# Side-chain substitutions in a minibinder against a MarR-type helix-turn-helix protein

The starting design was a 91-residue helical minibinder that lay against its target, an HTH marR-type domain-containing protein, mainly through its third helix and its N-terminal segment.

Target sequence: MGKPSHLVEFEHMVLGRHQLSSTTRRHQEGRLERSAYIMLSRIEVQGPMSIGQLSDAFQLDVSTVNRQTAHAMRAGLLERIPDPEGGMARKFRLTEEGERRLREERDTHVKDLDRVFEDWSAEDVETFARYLQRFNTSVERITGQPWPRS

Starting binder sequence: GMTYSELMENNPELRRLMERLRRKYGLKGSRDDVYDRFLDVALELLEPAEEAGIDDEDDVFASADASEYAFLYRDPDFREVYRLLRRIFSA

Modelled complex:
């Protein structure tokens, strides 16, 4: 019996069209761009990363990663450090300000999600998160691009 | 555009130059680790030059004389790495 993948495909397509935080992005002072939020989140969970590591992790060309990291450094969110493990590649690490800004942005995203889940039970939200994680790890196994988790 | 892995796999001249630099300076570590370093240093020059609209390579390298990497910026092999990267990213 075939799995009803078409149900997932439809909802995933619809999900991709929603911009839950679009109105809050209009209050841009102190807000992170989407690409910066994603990059800082990866470094937070994985630790310091090089240009090459970021490029391969996100499947972005090295020039794009260079621009994103340069922008984040100018904003005071990242710093370039020698590899703490003694390797030759320099690494990017979150500054204290970068950690603070990342936490604030994440809290804003969670607050937006609380509005979506207002009439859901806590059990149903947890179940949804568990299936999202299962889906994401299944995709990562196929693409070979794992996202490390706490 | 090319990821880091694609850049290294698809550009044997770039790999040869980076390996020559690695041997010249006696650098220890995995090839990927050392090549990532050379890429990072070259990109550190490339981004500000692009932002400032500096097209003259000699001006780019002269403006970097205060850098801790000034010795590398004077190395003809490293300058060729920079040129190759600029060409690749302009295509």
């Amino acid at each position: 019996m075939g799995k009803p993948s078409h149900l997932v495909e439809f909802e995933h397509m619809v999900l991709g069209r929603h911009q839950l935080s679009s109105t809050t992005r209009r209050h841009q002072e102190g807000r992170l761009e989407r690409s910066a939020y994603i990059m800082l989140s990866r470094i937070e969970v994985q630790g310091p990363m090089s240009i090459g590591q970021l490029s391969d992790a996100f499947q972005l060309d090295v020039s794009t990663v260079n621009r994103q990291t340069a922008h984040a450094m100018r904003a005071g969110l990242l710093e370039r450090i020698p590899d703490p493990e003694g390797g030759m590649a320099r690494k990017f690490r979150l500054t204290e300000e970068g950690e603070r800004r990342l936490r604030e942005e994440r809290d804003t995203h969670v607050k937006d999600l609380d509005r979506v889940f207002e009439d859901w039970s806590a059990e149903d939200v947890e179940t949804f998160a568990r299936y999202l994680q299962r889906f994401n790890t299944s995709v990562e196994r196929i693409t070979g691009q794992p996202w490390p988790r706490s | 555009g090319m990821t880091y892995s694609e850049l290294m796999e698809n550009n044997p001249e770039l790999r040869r130059l980076m390996e020559r630099l690695r041997r010249k300076y006696g650098l220890k570590g995995s090839r990927d680790d050392v090549y990532d370093r050379f890429l990072d240093v070259a990109l550190e020059l490339l981004e500000p030059a692009e932002e400032a609209g500096i097209d003259d390579e000699d001006d780019v390298f002269a403006s970097a004389d205060a850098s801790e990497y000034a010795f590398l910026y004077r190395d003809p092999d490293f300058r060729e790495v920079y040129r190759l990267l600029r060409r690749i990213f302009s295509a």

Binder helix 3 ran from the target's M88 loop, past target R80 and R90, to the target helix bearing V62, N66 and R74. The binder's N-terminus sat beside target G52, S55 and D56.

All structures and binding effects described here came from computer modelling, with nothing measured at the bench. Each mutant was compared with the parent sequence, meaning the best design up to that point.

## D40S

Binder D40, in helix 3, lay against target I51 and R90 and formed salt bridges with target R80 and R90. Replacing it with serine gave a large predicted loss. S40 only grazed I51, and binder E44 also lost its bridge to R90, although binder E68 gained one. A short, neutral side chain probably could not satisfy this pair of arginines.

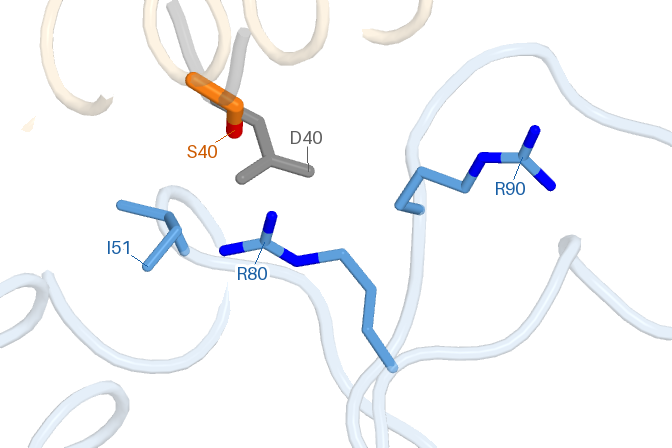
D40S beside target I51, R80 and R90, with the old side chain gray, the new one orange and target residues blue. Each close-up shows one of several predicted models, with close polar atoms joined by dashes; some don't hold up in repeat predictions, and the text doesn't count them.

## Y4K

Binder Y4, in helix 1, rested on target G52 and D56 and hydrogen-bonded to S55 and D56 through backbone atoms. With lysine there, the modelled interface deteriorated sharply. No reliable bound arrangement emerged, so there were no new contacts to interpret. The nearby negative charge of D56 was apparently not enough to make lysine suitable.

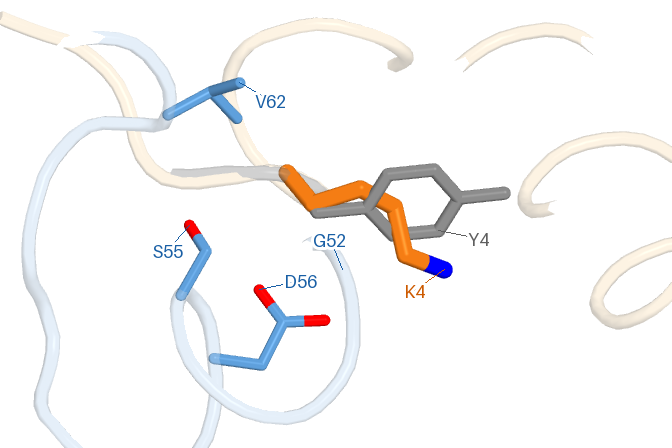
Y4K with target G52, S55, D56 and V62.

## Y4N

Asparagine was next placed at the same position, removing the ring that covered target G52 and D56. This was predicted to be severely damaging, and again the complex could not be placed with confidence. Glycine leaves an exposed stretch of backbone that suits a flat ring, which a small amide would probably cover poorly.

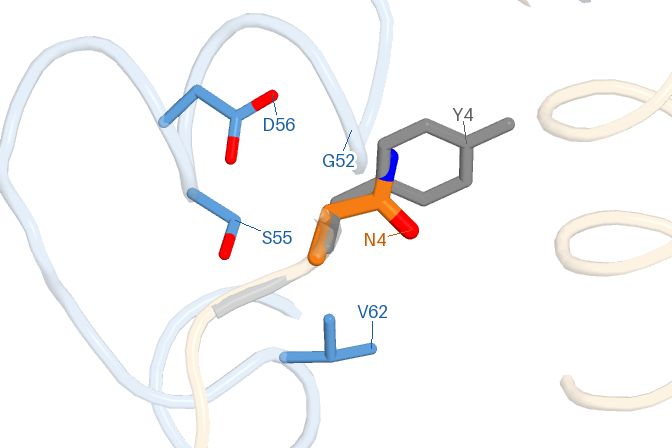
Y4N with target G52, S55, D56 and V62.

## L7I

Binder L7, also in helix 1, made only marginal contact with target V62. Its isomer isoleucine produced a predicted loss. I7 actually sat more closely against V62, but binder L43, E44 and E47 lost contacts with target N66, R80 and A70, respectively. Branching near the backbone may have shifted how the binder's helices sat together.

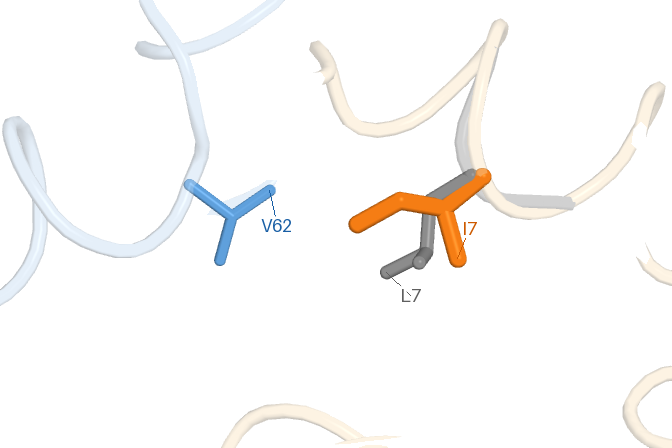
L7I next to target V62.

## D40L

Leucine has roughly the shape of aspartate, without the charge that paired binder D40 with target R80 and R90. The modelled interface deteriorated, though less than with serine. L40 touched target I51 and both arginines but could form no salt bridges, and binder D33 lost its hydrogen bonds to the target's M88 and A89 backbone. Nonpolar contact seemed only a partial substitute for charge.

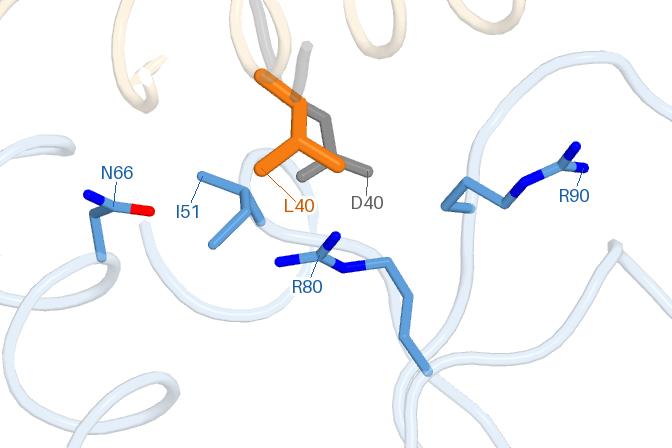
D40L among target I51, N66, R80 and R90.

## L43W

Binder L43, in helix 3, nestled against target V62 and N66, with a backbone hydrogen bond to N66. Tryptophan here led to a large predicted loss. W43 contacted S63 and N66, leaving V62 and giving up the hydrogen bond, while binder E44 and E47 lost their close fit to target R80 and A70. The indole was probably too bulky to let the helix settle.

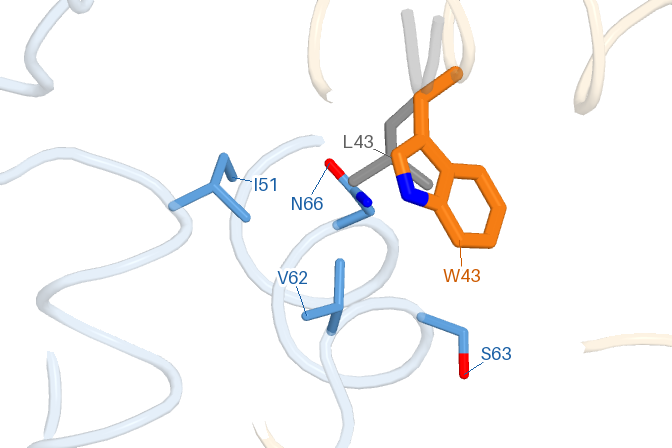
L43W with target I51, V62, S63 and N66.

## F89Y

Binder F89, in helix 6, leaned on target V62 and S63. Adding a hydroxyl to make tyrosine was predicted to be tolerated, with no real change. Y89 kept those contacts and also reached target D61, suggesting that there was room for the hydroxyl but little use for it. The parent sequence kept F89.

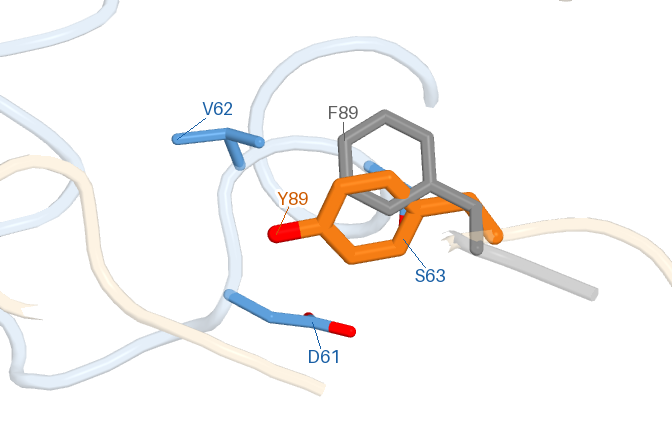
F89Y beside target D61, V62 and S63.

## E47L

Further along helix 3, binder E47 touched target A70 and made a salt bridge with target R74. Substituting leucine brought a predicted gain, and this mutant became the parent sequence. L47 gave up the old contacts and lay against target R67. Arginine's aliphatic stem can support a hydrophobic neighbour, and that contact may have been worth more than a salt bridge at the edge of the interface.

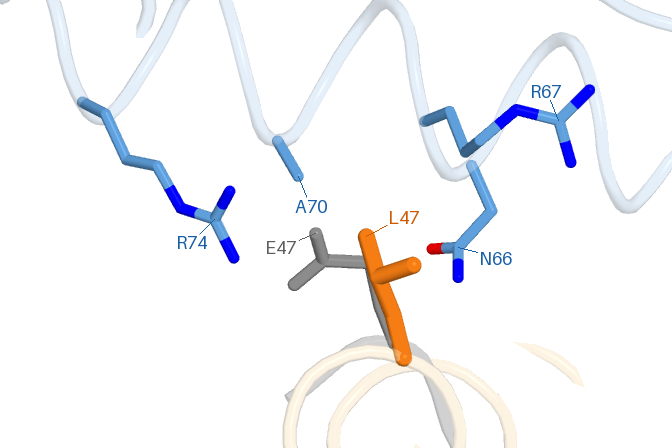
E47L with target N66, R67, A70 and R74.

## E80R

Binder E80, in helix 6, had no persistent contact with the target. Reversing its charge left the modelled interface essentially unchanged, and the substitution was not kept. The new arginine did not engage the target either, which probably explains the indifference. Binder D40 lost some close contact with target I51 and R90, at no evident cost.

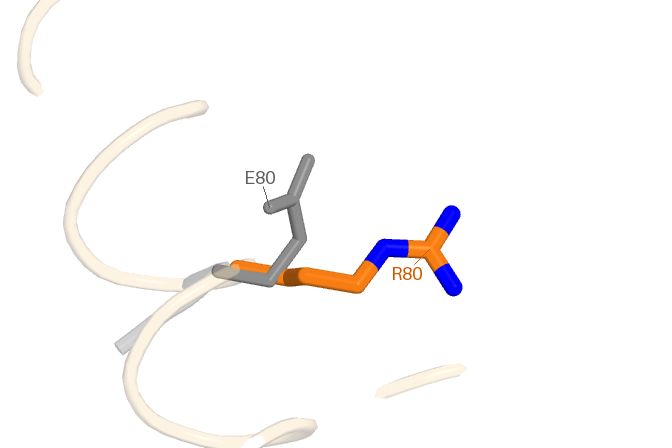
E80R, with no target residue near enough to be drawn.

## Y4L

Leucine offered a hydrophobic but nonaromatic replacement for binder Y4, which lay over target G52 and D56. The result was a large predicted loss. L4 merely brushed target V62, binder T3 left target Q59, and binder S5 lost its hydrogen bonds to D56. Binder M2 gained a backbone hydrogen bond to target D61, consistent with the N-terminal segment slipping once the ring was gone.

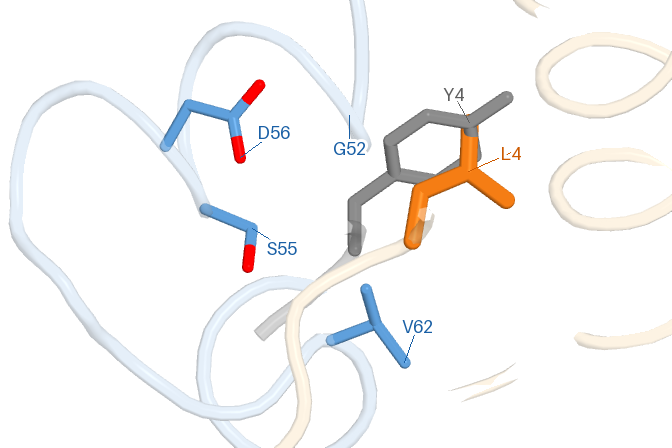
Y4L with target G52, S55, D56 and V62.

## L27I

Binder L27, in a loop, rested against target M88. Isoleucine was predicted to be tolerated without offering an advantage, so the parent sequence stood. I27 kept the contact with M88, and either isomer apparently gave the flexible methionine an adequate surface. Binder D40 fitted less closely against its target partners but retained its salt bridges.

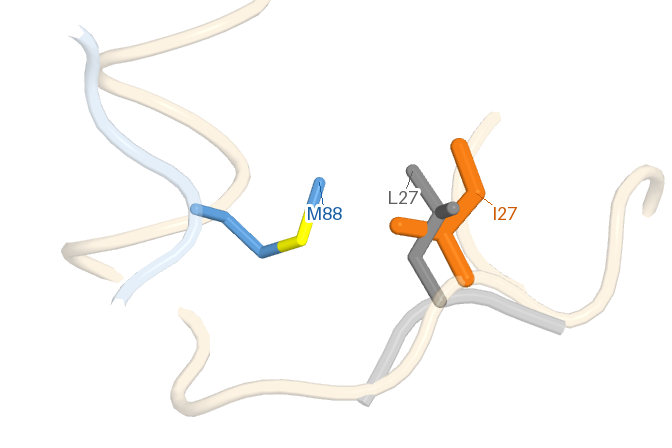
L27I against target M88.

## R37F

Binder R37, in helix 3, touched target M88 and hydrogen-bonded to its backbone, with its positive charge close to target R90. With phenylalanine, the modelled interface improved, and the parent sequence now carried R37F/E47L. F37 lost the hydrogen bond but spread across target M88, A89 and R90. Relief of charge repulsion and better nonpolar contact could both have contributed, and this mutant did not separate them.

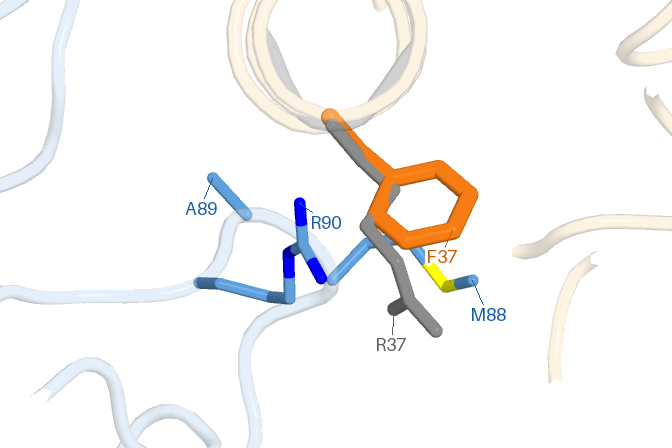
R37F with target M88, A89 and R90.

## G1K

The binder's first residue, G1, made only glancing contact with target D61. Lysine gave neither a predicted gain nor a loss and was not carried forward. K1 remained just as loosely associated with D61 and formed no salt bridge, perhaps because the chain end was too mobile to hold one.

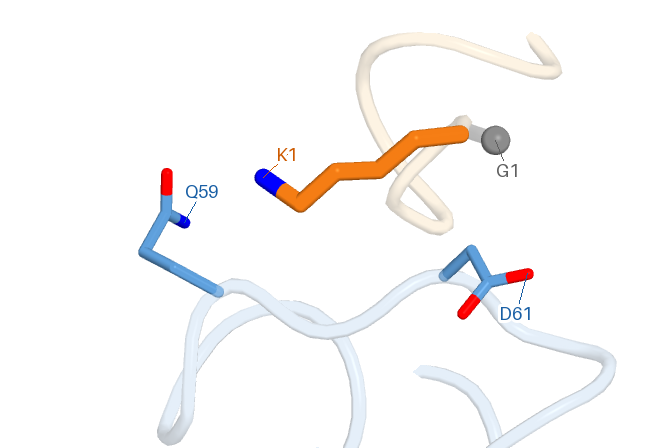
G1K near target Q59 and D61.

## Y4V

Valine put a small, branched side chain in place of the binder Y4 ring on target G52 and D56. It was predicted to be damaging, though not severely. V4 made only faint contact with target G52 and V62, and binder T3 and S5 again let go of target Q59 and D56. Like the other replacements, it probably lacked the broad face needed here. The contacts did not explain its milder penalty.

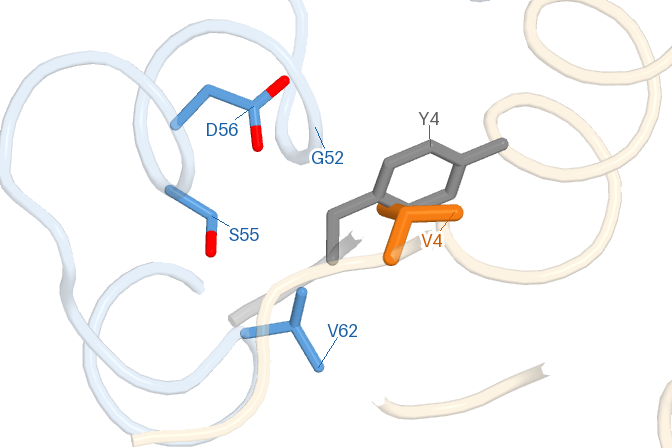
Y4V with target G52, S55, D56 and V62.

## L43K

Lysine introduced a charge where binder L43 met target V62 and N66. The modelled interface deteriorated greatly. K43 hydrogen-bonded to N66 and touched target I51 but left V62, and binder V34 lost contact with target M88. Partly burying a charge may have been costly. Tryptophan had also lost V62, which suggested that leucine's fit against that valine mattered.

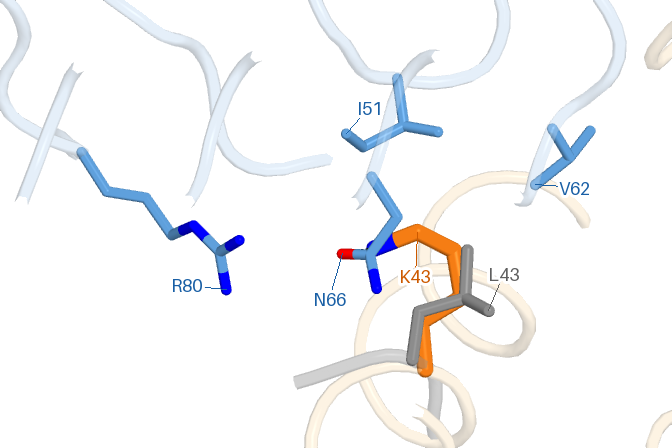
L43K among target I51, V62, N66 and R80.

## D40W

Binder D40, still touching target I51 and bridging target R80 and R90, was changed to tryptophan. A predicted loss followed. W40 lay against both arginines, but its position's salt bridges vanished, as did the bridge from binder E44 to R90 and the hydrogen bond from binder L43 to target N66. As with leucine, added surface seemed to recover only part of what the carboxylate supplied.

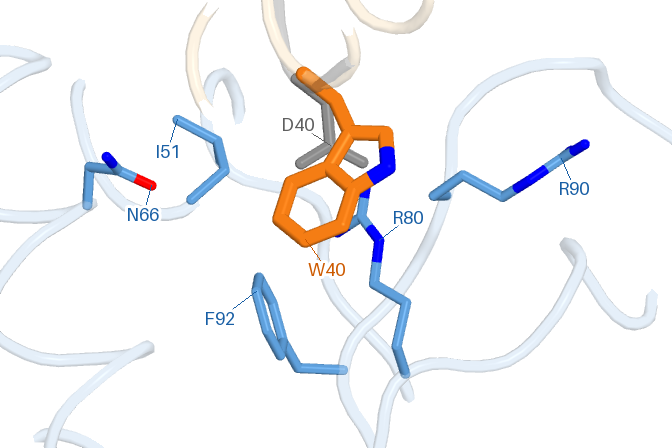
D40W with target I51, N66, R80, R90 and F92.

## L7K

Binder L7, at the fringe of target V62, was replaced with lysine. This was predicted to be strongly damaging. K7 remained in slight contact with V62, and binder Y4 lost its backbone hydrogen bond to target D56. That small change hardly accounted for so large an effect. Together with L7I, it hinted that leucine helped position helix 1.

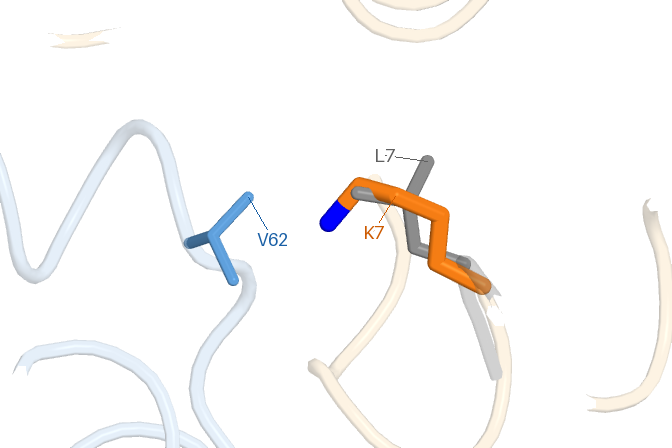
L7K next to target V62.

## The final design and what the target wants

The best design was R37F/E47L, which showed a large predicted gain over the start and a confidently modelled interface. Target R74, originally paired with binder E47, now formed a salt bridge with binder E51.

Final binder sequence: GMTYSELMENNPELRRLMERLRRKYGLKGSRDDVYDFFLDVALELLLPAEEAGIDDEDDVFASADASEYAFLYRDPDFREVYRLLRRIFSA

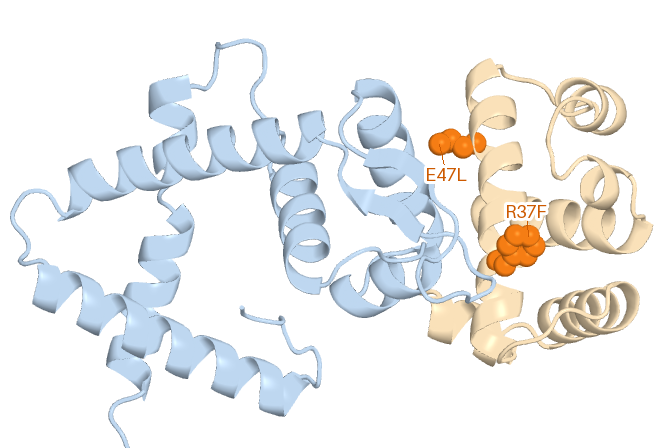
The final complex, with the target pale blue, the binder pale orange and the R37F and E47L side chains as orange spheres.

The predictions favored tyrosine at binder position 4, over target G52 and D56, and aspartate at 40, facing target R80 and R90. They also favored leucine at 43, against target V62 and N66, and at 7, despite its slight direct contact. Along helix 3, they preferred phenylalanine at 37, on the target's M88 loop, and leucine at 47, against target R67. Binder positions 1, 27, 80 and 89 each accepted the one alternative tried.

The changes to avoid, on these predictions, were removing the ring at binder position 4, neutralizing 40, putting tryptophan or lysine at 43, and putting isoleucine or lysine at 7. The target's arginines did not all favor the same partner: the R80 and R90 pair preferred a carboxylate at position 40, while hydrophobic side chains did better than the original charged ones on either side of it, at 37 and 47.